Fitting an antibody to the acidic helices of a 2Fe-2S ferredoxin

How does an antibody grip a surface that is already comfortable in water? Our target is a 2Fe-2S ferredoxin, and the site is mostly helical, crowded with acids and amides. Covering such groups strips away their water, and a binder has to repay that cost.

The target sequence is: MEKPKHHIFVSASFRLTGKQKGFCQGKDAAEIVQMIAEEIDNQGVSDEIMVSTTGCLNLCDQGPIVIVYPENVWYGGVTSEDAEDIVSAVLGGTVVERLVIT

We start from these antibody variable domains: VH: EVQLVESGGGLVKPGGSLRLSCAASGFTFSSRRMHWVRQTPEKRLEWVATITKSGLRTYFPDSVKGRFTISRDNAKNSLYLQMNSLRAEDTAVYYCARDGGSSFGSYRSAMNVWGQGTTVTVSS VL: DIVMTQTPLSLSVTPGQPASISCKSSQRLISVLGNNRLNWYLQKPGQSPQLLIYYASNRFSGVPDRFSGSGSGTDFTLKISRVEAEDVGVYYCMQSVGHSRTFGGGTKVEIK

Here is the predicted structure of the unmutated complex.
């Protein structure tokens, strides 16, 4: 397997205690991962882009977090409806401006 | 009420060009992937183009790739199909269609709203 | 391209009797999420196509429960448990794996 050109990370929304918190919108991370994976497959780029989950990044008050490497782009307030825009932006070399956090 | 209204169809000679338009209303146009689908005189349905919500990505079957271009203007709630180098086999009723929602568990990739169609005839 | 084959080409059905339409694909229609990306449409006379079933077995909003879809992989079926006069038209299956879309050839349903 070749290393992907891009790697998208989605915060899993679990605290260190393992309890889901409302700030991370409950089960939303799993839905976000699934929709990003579907979009990667739909666009035929599964050998270029990989998606994975992380544990809680202690940023839950900024909503579900999505991070793109190597671009080092950080998104907050992400929902599964943003998956198409995120994947398209990676492939187009741009960002989803409305979601960007510092 | 959700509506899609196509226009721009007509008679054109082989090698000619046409630009189709689709006016959308009753929903947030910028939140939906959009498609063009044509129905031939033999009543076959053929997908001809897809455009993502932002317009960053477009897709075409080999039969029209390089001849057709799809675009959208989200500020005007409008979808377009530019058809160049038209051939007799492009004769059809052209529909614009809205993709299902983007939400998890929705019927994404299905086309849940269709317009009434506009007729394109390519003939000598 | 994924080829979609529908059978029969036409059905003539007594009102209140069941109908069954077959759609077979040249490749498996399963997505990375495990959904069967097979959809069913009805085009009534003089109308545009309308969505009936998505992901092989899910009824679209407002579709009567006499319509049901089943199947997986490459073999799919649409059933109408009791055909009514308003069900007349041409039924199409459509695959939606990836970004491409391919329709079956259609099945005309008539009342006799």
């Amino acid at each position: 397997m070749e290393k992907p050109k891009h790697h998208i990370f989605v915060s899993a929304s679990f605290r260190l205690t393992g309890k889901q918190k409302g700030f991370c919108q409950g089960k939303d991370a799993a839905e976000i991962v699934q929709m990003i994976a579907e979009e990667i497959d739909n666009q035929g780029v599964s050998d270029e882009i990989m998606v994975s989950t992380t544990g809680c990044l202690n940023l839950c008050d900024q909503g579900p977090i999505v991070i793109v490497y190597p671009e080092n782009v950080w998104y907050g307030g992400v929902t599964s409806e943003d998956a198409e825009d995120i994947v398209s932006a990676v492939l187009g070399g741009t960002v989803v401006e409305r979601l960007v956090i510092t | 009420e959700v509506q899609l209204v196509e226009s721009g169809g007509g008679l054109v000679k082989p090698g000619g060009s046409l630009r189709l338009s689709c006016a959308a209303s009753g929903f947030t146009f910028s939140s939906r992937r959009m498609h063009w689908v044509r129905q031939t005189p033999e009543k076959r349905l053929e997908w001809v183009a897809t455009i993502t919500k932002s317009g960053l990505r477009t897709y075409f079957p080999d039969s029209v790739k390089g001849r057709f271009t799809i675009s959208r203007d989200n500020a005007k709630n409008s979808l377009y199909l530019q058809m160049n180098s038209l051939r007799a086999e492009d004769t059809a009723v052209y529909y614009c269609a809205r993709d299902g929602g983007s939400s998890f568990g929705s019927y994404r990739s299905a086309m849940n709203v269709w317009g009434q169609g506009t007729t394109v005839t390519v003939s000598s | 391209d994924i080829v979609m084959t529908q059978t029969p080409l036409s059905l003539s059905v007594t009102p209140g009797q069941p109908a069954s339409i077959s759609c077979k694909s040249s490749q498996r229609l399963i997505s990375v999420l495990g959904n069967n990306r097979l959809n069913w449409y009805l085009q009534k006379p003089g109308q545009s196509p309308q969505l009936l079933i998505y992901y092989a077995s899910n009824r679209f909003s407002g579709v009567p429960d006499r319509f049901s879809g089943s199947g997986s992989g490459t073999d799919f079926t649409l059933k109408i448990s009791r055909v009514e006069a308003e069900d007349v038209g041409v039924y199409y299956c459509m695959q939606s794996v990836g970004h491409s879309r391919t329709f079956g050839g259609g099945t005309k349903v008539e009342i006799k």

Numbering runs sequentially along each chain, and antibody residues are labelled heavy or light. All structures and binding effects here are inferred by computation, and none is measured. We follow a ranked series of designs, each making one swap in the running best, which at first is the starting antibody.

Design 1. We swap heavy threonine 52 to leucine, in the second heavy-chain binding loop. The starting antibody has no reliable placement on the target, so we cannot say what the threonine touches. The design is predicted to bind better and becomes the running best. Leucine rests against target Gln43 and Glu84. Even polar side chains have carbon stems, and a larger nonpolar neighbour probably covers these more effectively.

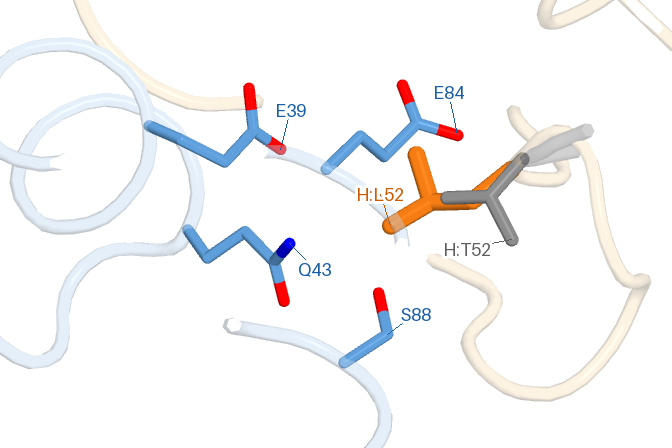
Heavy threonine 52 to leucine, with the old side chain gray, the new one orange, and target Glu39, Gln43, Glu84 and Ser88 blue. Dashes in these pictures mark polar contacts in a single prediction; a bond that most other predictions lack is treated as absent in the text.

Design 2. Along the same loop, we change heavy arginine 57 to glycine. The arginine hydrogen-bonds to target Gln43 and lies against Ser88 and Leu91. This variant is predicted to bind worse, so arginine stays. The antibody's placement becomes uncertain, plausibly because glycine gives up the side-chain contacts and also loosens the loop.

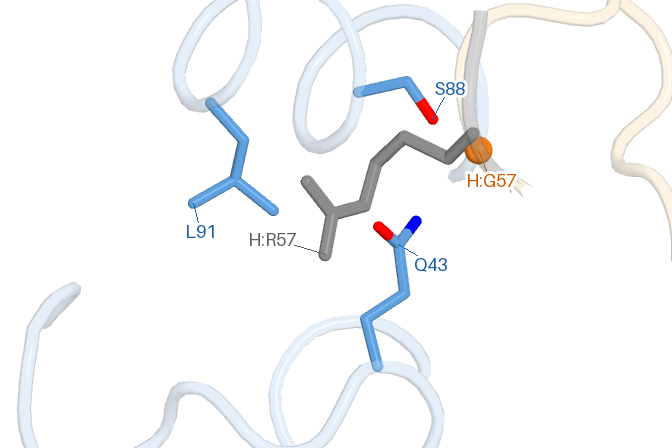
Heavy arginine 57 to glycine, overlaid on the earlier design's pose, with target Gln43, Ser88 and Leu91.

Design 3. In the third light-chain loop, we swap light histidine 99 to glutamine. The histidine's backbone hydrogen-bonds to the backbone of target Asn42. Predicted binding is about the same, and we keep histidine. Glutamine also bonds to that backbone and leans on target Asn42 and Gln43, apparently an even exchange.

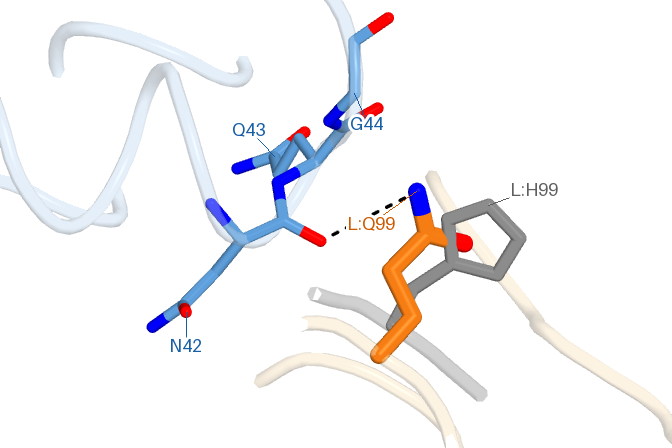
Light histidine 99 to glutamine, beside target Asn42, Gln43 and Gly44.

Design 4. Now take heavy lysine 53 to arginine. The lysine hydrogen-bonds to the backbone of target Glu81 and lies against Glu84, to which its own backbone bonds. The design is predicted to bind about equally well, so lysine remains. Arginine preserves those contacts and adds a salt bridge to target Asp85, but also approaches target Arg98. Attraction and repulsion may cancel.

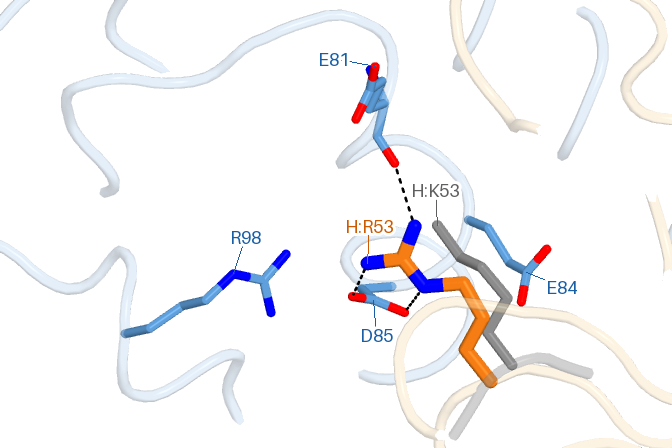
Heavy lysine 53 to arginine, among target Glu81, Glu84, Asp85 and Arg98.

Design 5. We move to the first light-chain loop and change light leucine 33 to tryptophan. The leucine sits against target Gln34 and Glu38, a helical turn apart. The variant is predicted to bind far worse, and we set it aside. No dependable bound arrangement emerges; the double ring may be too bulky for this spot.

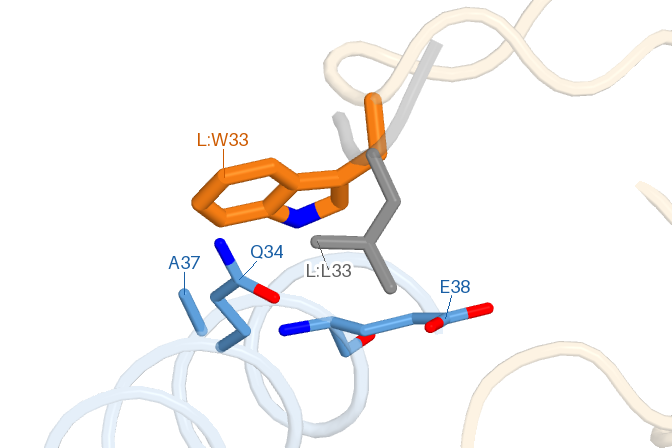
Light leucine 33 to tryptophan, with target Gln34, Ala37 and Glu38.

Design 6. At that same contact with target Gln34 and Glu38, we swap light leucine 33 to histidine. This design is predicted to bind far worse than the running best, and its position on the target is unresolved. Histidine is much smaller than tryptophan, so bulk alone seems an incomplete explanation. Its flat shape and polarity may also matter.

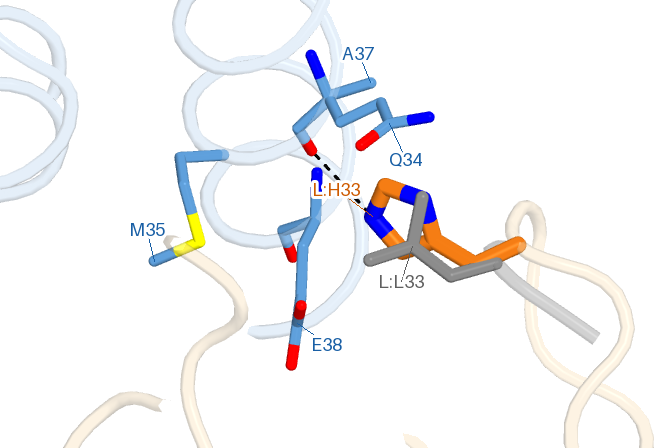
Light leucine 33 to histidine, near target Gln34, Met35, Ala37 and Glu38.

Design 7. Next comes light leucine 33 to tyrosine, again replacing the side chain that covers target Gln34 and Glu38. Predicted binding is far worse, and leucine stays. We have no trustworthy contacts to inspect, but a rigid ring may follow the helix surface less closely than leucine's branched tip.

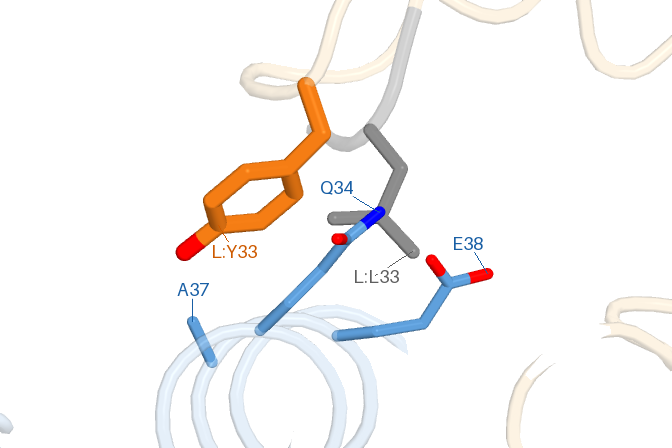
Light leucine 33 to tyrosine, alongside target Gln34, Ala37 and Glu38.

Design 8. In the third heavy-chain loop, we change heavy phenylalanine 104 to glutamine. The ring lies across target Glu31, Gln34 and Met35. The design is predicted to bind worse and is dropped. It cannot be placed with confidence, and a likely reason is that an amide poorly replaces a nonpolar cover over methionine and the neighbouring carbon stems.

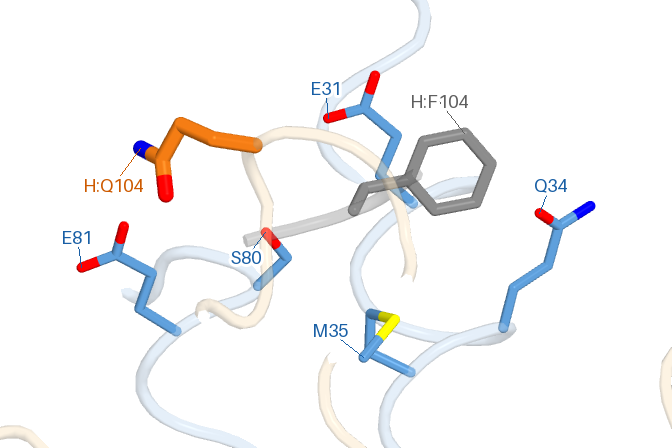
Heavy phenylalanine 104 to glutamine, overlaid on the earlier design's pose, with target Glu31, Gln34, Met35, Ser80 and Glu81.

Design 9. Farther along that loop, we swap heavy serine 109 to tyrosine. The serine makes no lasting contact with the target. This design is predicted to bind far better and becomes the running best. Tyrosine hydrogen-bonds to target Glu39 and presses against Asn42, probably spanning a gap that serine cannot. The gain comes even though heavy Arg57 and Tyr59 lose hydrogen bonds to target Gln43.

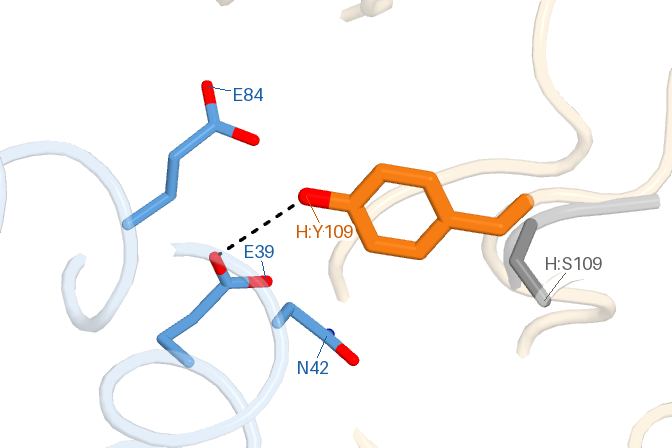
Heavy serine 109 to tyrosine, with target Glu39, Asn42 and Glu84.

Design 10. We now change heavy leucine 52 to histidine, where the leucine rests on target Gln43 and Glu84. The variant is predicted to bind far worse, so leucine is retained. Histidine keeps that packing and hydrogen-bonds to target Ser88, while heavy Arg57 and Tyr59 regain their bonds to target Gln43. Meanwhile, target Glu39 trades its salt bridge with heavy Arg33 for one with heavy Arg108. That rearrangement, or the burial of a polar ring, may cost more than the added bonds repay.

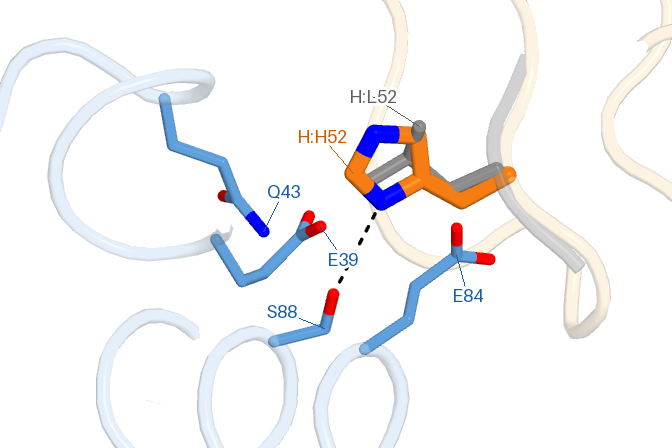
Heavy leucine 52 to histidine, among target Glu39, Gln43, Glu84 and Ser88.

Design 11. Consider heavy tyrosine 59 to asparagine. The tyrosine lies against target Gln43 and hydrogen-bonds to its backbone. The design is predicted to bind better, and we carry it forward as the running best. Asparagine bonds to the side chain of target Gln43, as heavy Arg57 and Tyr109 now do, and light His99 settles against it. Heavy Arg57 loses touch with target Ser88. The smaller residue may let its neighbours gather around the glutamine.

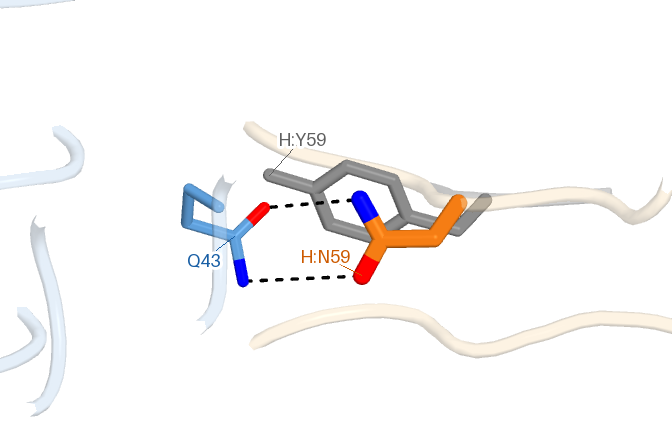
Heavy tyrosine 59 to asparagine, beside target Gln43.

Design 12. We swap heavy arginine 108 to lysine. The arginine lies along target Met35 and Glu38 and forms a salt bridge with the latter. Predicted binding is worse, and arginine stays. Lysine keeps the bridge but loses the packing. Among other shifts, heavy Tyr109 exchanges its hydrogen bond to target Glu39 for one to Asn42. Arginine's broad, flat end seems to supply something beyond charge.

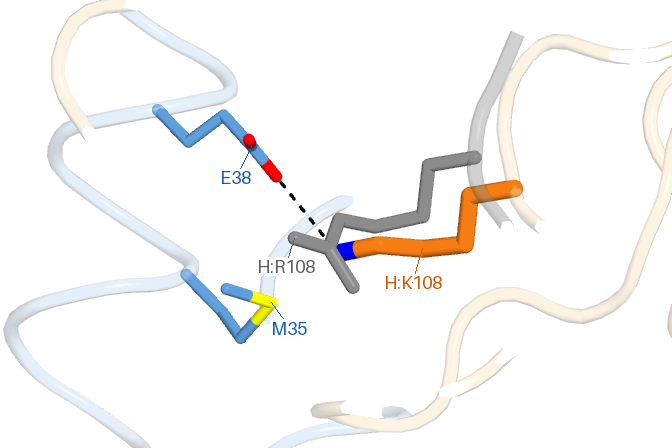
Heavy arginine 108 to lysine, with target Met35 and Glu38.

Design 13. Here we change heavy phenylalanine 104 to leucine. The ring covers target Glu31, Gln34 and Met35, while the residue's backbone hydrogen-bonds to target Ser80. The variant is predicted to bind much as before, leaving the running best unchanged. Leucine still covers target Glu31 and Met35. Set beside the glutamine result, this suggests that nonpolar bulk matters more here than an aromatic ring.

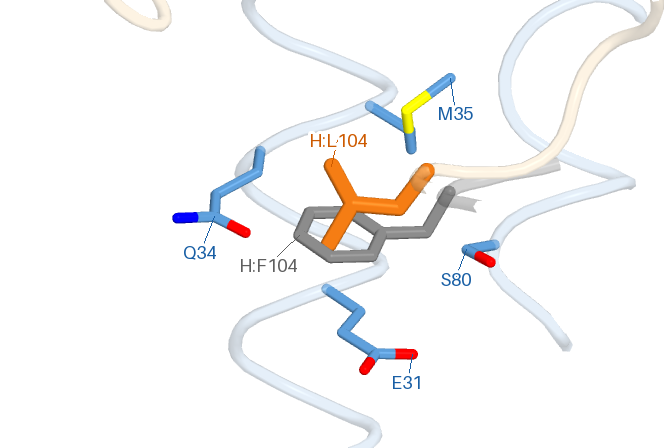
Heavy phenylalanine 104 to leucine, near target Glu31, Gln34, Met35 and Ser80.

Design 14. We swap light histidine 99 to tyrosine. The histidine has its backbone bond to target Asn42 and now also touches Gln43. Predicted binding hardly changes, so histidine remains. Tyrosine keeps only the Gln43 contact, and bonds elsewhere reshuffle, with heavy Arg108 leaving target Glu38 to replace heavy Arg33 at target Glu39. As with glutamine, the side chain's identity seems to matter little overall.

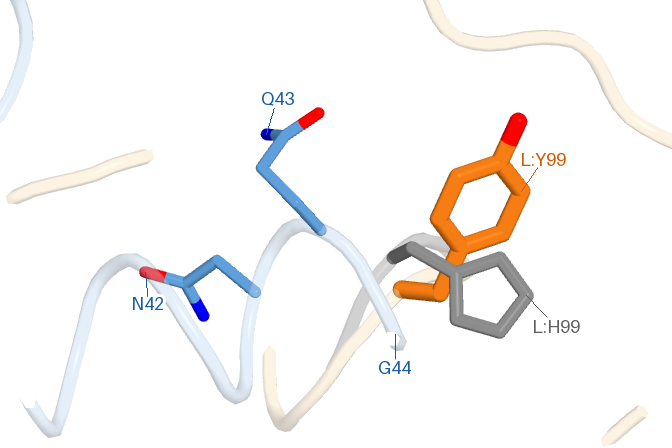
Light histidine 99 to tyrosine, alongside target Asn42, Gln43 and Gly44.

Design 15. Now take heavy asparagine 59 to threonine, replacing an amide that hydrogen-bonds to target Gln43. This design is predicted to bind worse, and we keep asparagine. Threonine only grazes the glutamine. Heavy Arg33 also loses its bridge to target Glu39, and heavy Phe104 its backbone bond to target Ser80. Being smaller than tyrosine is apparently not enough; the polar group probably has to reach its partner.

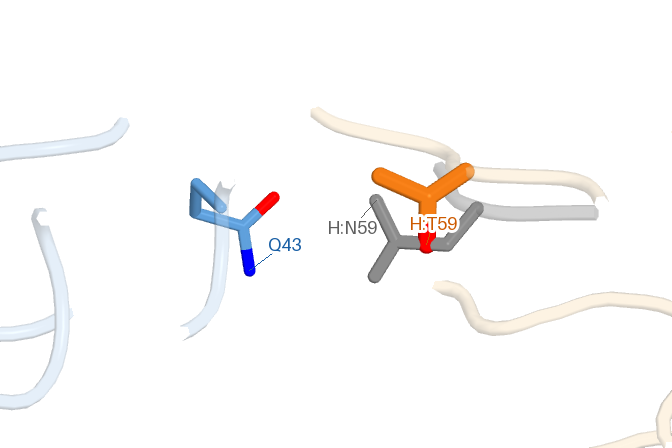
Heavy asparagine 59 to threonine, with target Gln43.

Design 16. We change light leucine 33 to lysine, at the contact with target Gln34 and Glu38. The variant is predicted to bind far worse and is discarded. Despite the nearby acid, it finds no reliable placement. Together with the ring swaps, this suggests a need for compact nonpolar packing that an opposite charge cannot replace.

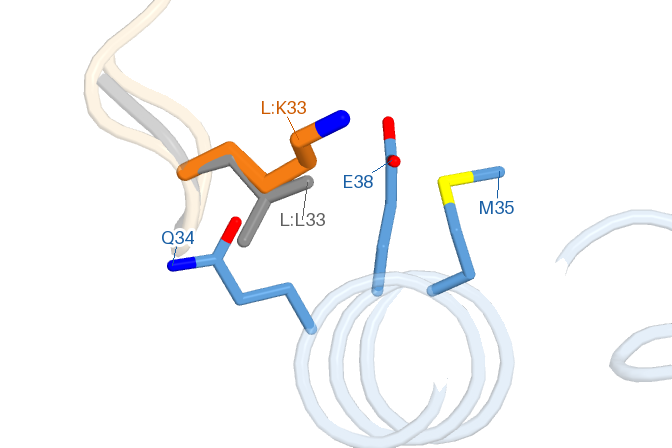
Light leucine 33 to lysine, near target Gln34, Met35 and Glu38.

Design 17. In the first heavy-chain loop, we swap heavy arginine 33 to phenylalanine. The arginine forms salt bridges with target Glu39 and Glu84 and rests against the latter. The design is predicted to bind far worse, so arginine stays. The bound arrangement is uncertain, but phenylalanine would presumably cover these acids without offering them a charged partner.

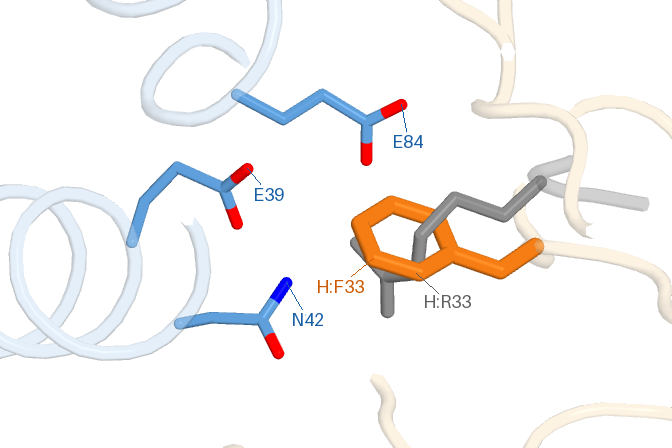
Heavy arginine 33 to phenylalanine, among target Glu39, Asn42 and Glu84.

Design 18. We change heavy serine 54 to asparagine. The serine just brushes target Asp85 and Ser88. This variant is predicted to bind worse, and serine is kept. Asparagine hydrogen-bonds to target Ser88, but heavy Tyr109 loses its bond to target Gln43, and light Arg37 its bond to target Asn42. Heavy Arg108 also replaces heavy Arg33 at target Glu39. The local gain may be outweighed by these combined disturbances.

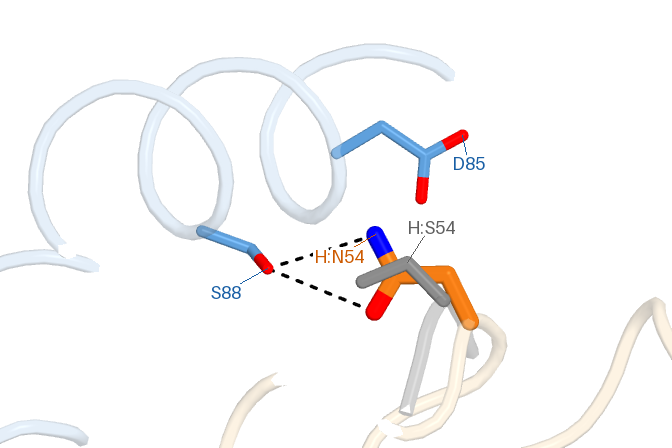
Heavy serine 54 to asparagine, beside target Asp85 and Ser88.

The overall best is design 11, which is predicted to bind far better than the start and has a confidently modelled interface. It carries heavy threonine 52 to leucine, heavy serine 109 to tyrosine and heavy tyrosine 59 to asparagine.

Its sequence is: VH: EVQLVESGGGLVKPGGSLRLSCAASGFTFSSRRMHWVRQTPEKRLEWVATILKSGLRTNFPDSVKGRFTISRDNAKNSLYLQMNSLRAEDTAVYYCARDGGSSFGSYRYAMNVWGQGTTVTVSS VL: DIVMTQTPLSLSVTPGQPASISCKSSQRLISVLGNNRLNWYLQKPGQSPQLLIYYASNRFSGVPDRFSGSGSGTDFTLKISRVEAEDVGVYYCMQSVGHSRTFGGGTKVEIK

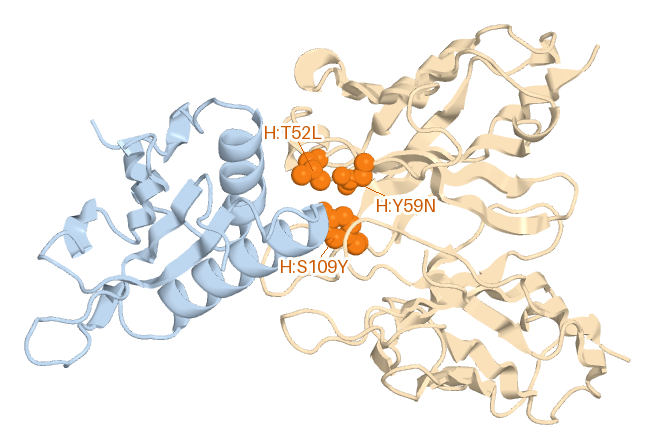
The whole final complex, with the target pale blue, the antibody pale orange, and side chains that differ from the start as orange spheres.

So what does this target want? The predictions favor arginines that combine polar bonds with packing: heavy Arg33 between target Glu39 and Glu84, heavy Arg108 over target Met35 and Glu38, and heavy Arg57 at target Gln43. They also favor hydrogen-bonding groups of suitable reach, with heavy Tyr109 extending to target Glu39 and Gln43, and heavy Asn59 meeting that same glutamine.

Acidic as the surface is, the predictions favor nonpolar side chains over its carbon-rich patches: leucine at heavy 52 and light 33, and phenylalanine or leucine at heavy 104. Light 99 accepts histidine, glutamine or tyrosine, and heavy 53 takes lysine or arginine.

They disfavor rings or lysine at light 33, polar replacements at heavy 52 and 104, threonine at heavy 59, and giving up those arginines. They also caution us, through histidine at heavy 52 and asparagine at heavy 54, to weigh any new hydrogen bond against what changes across the rest of the interface.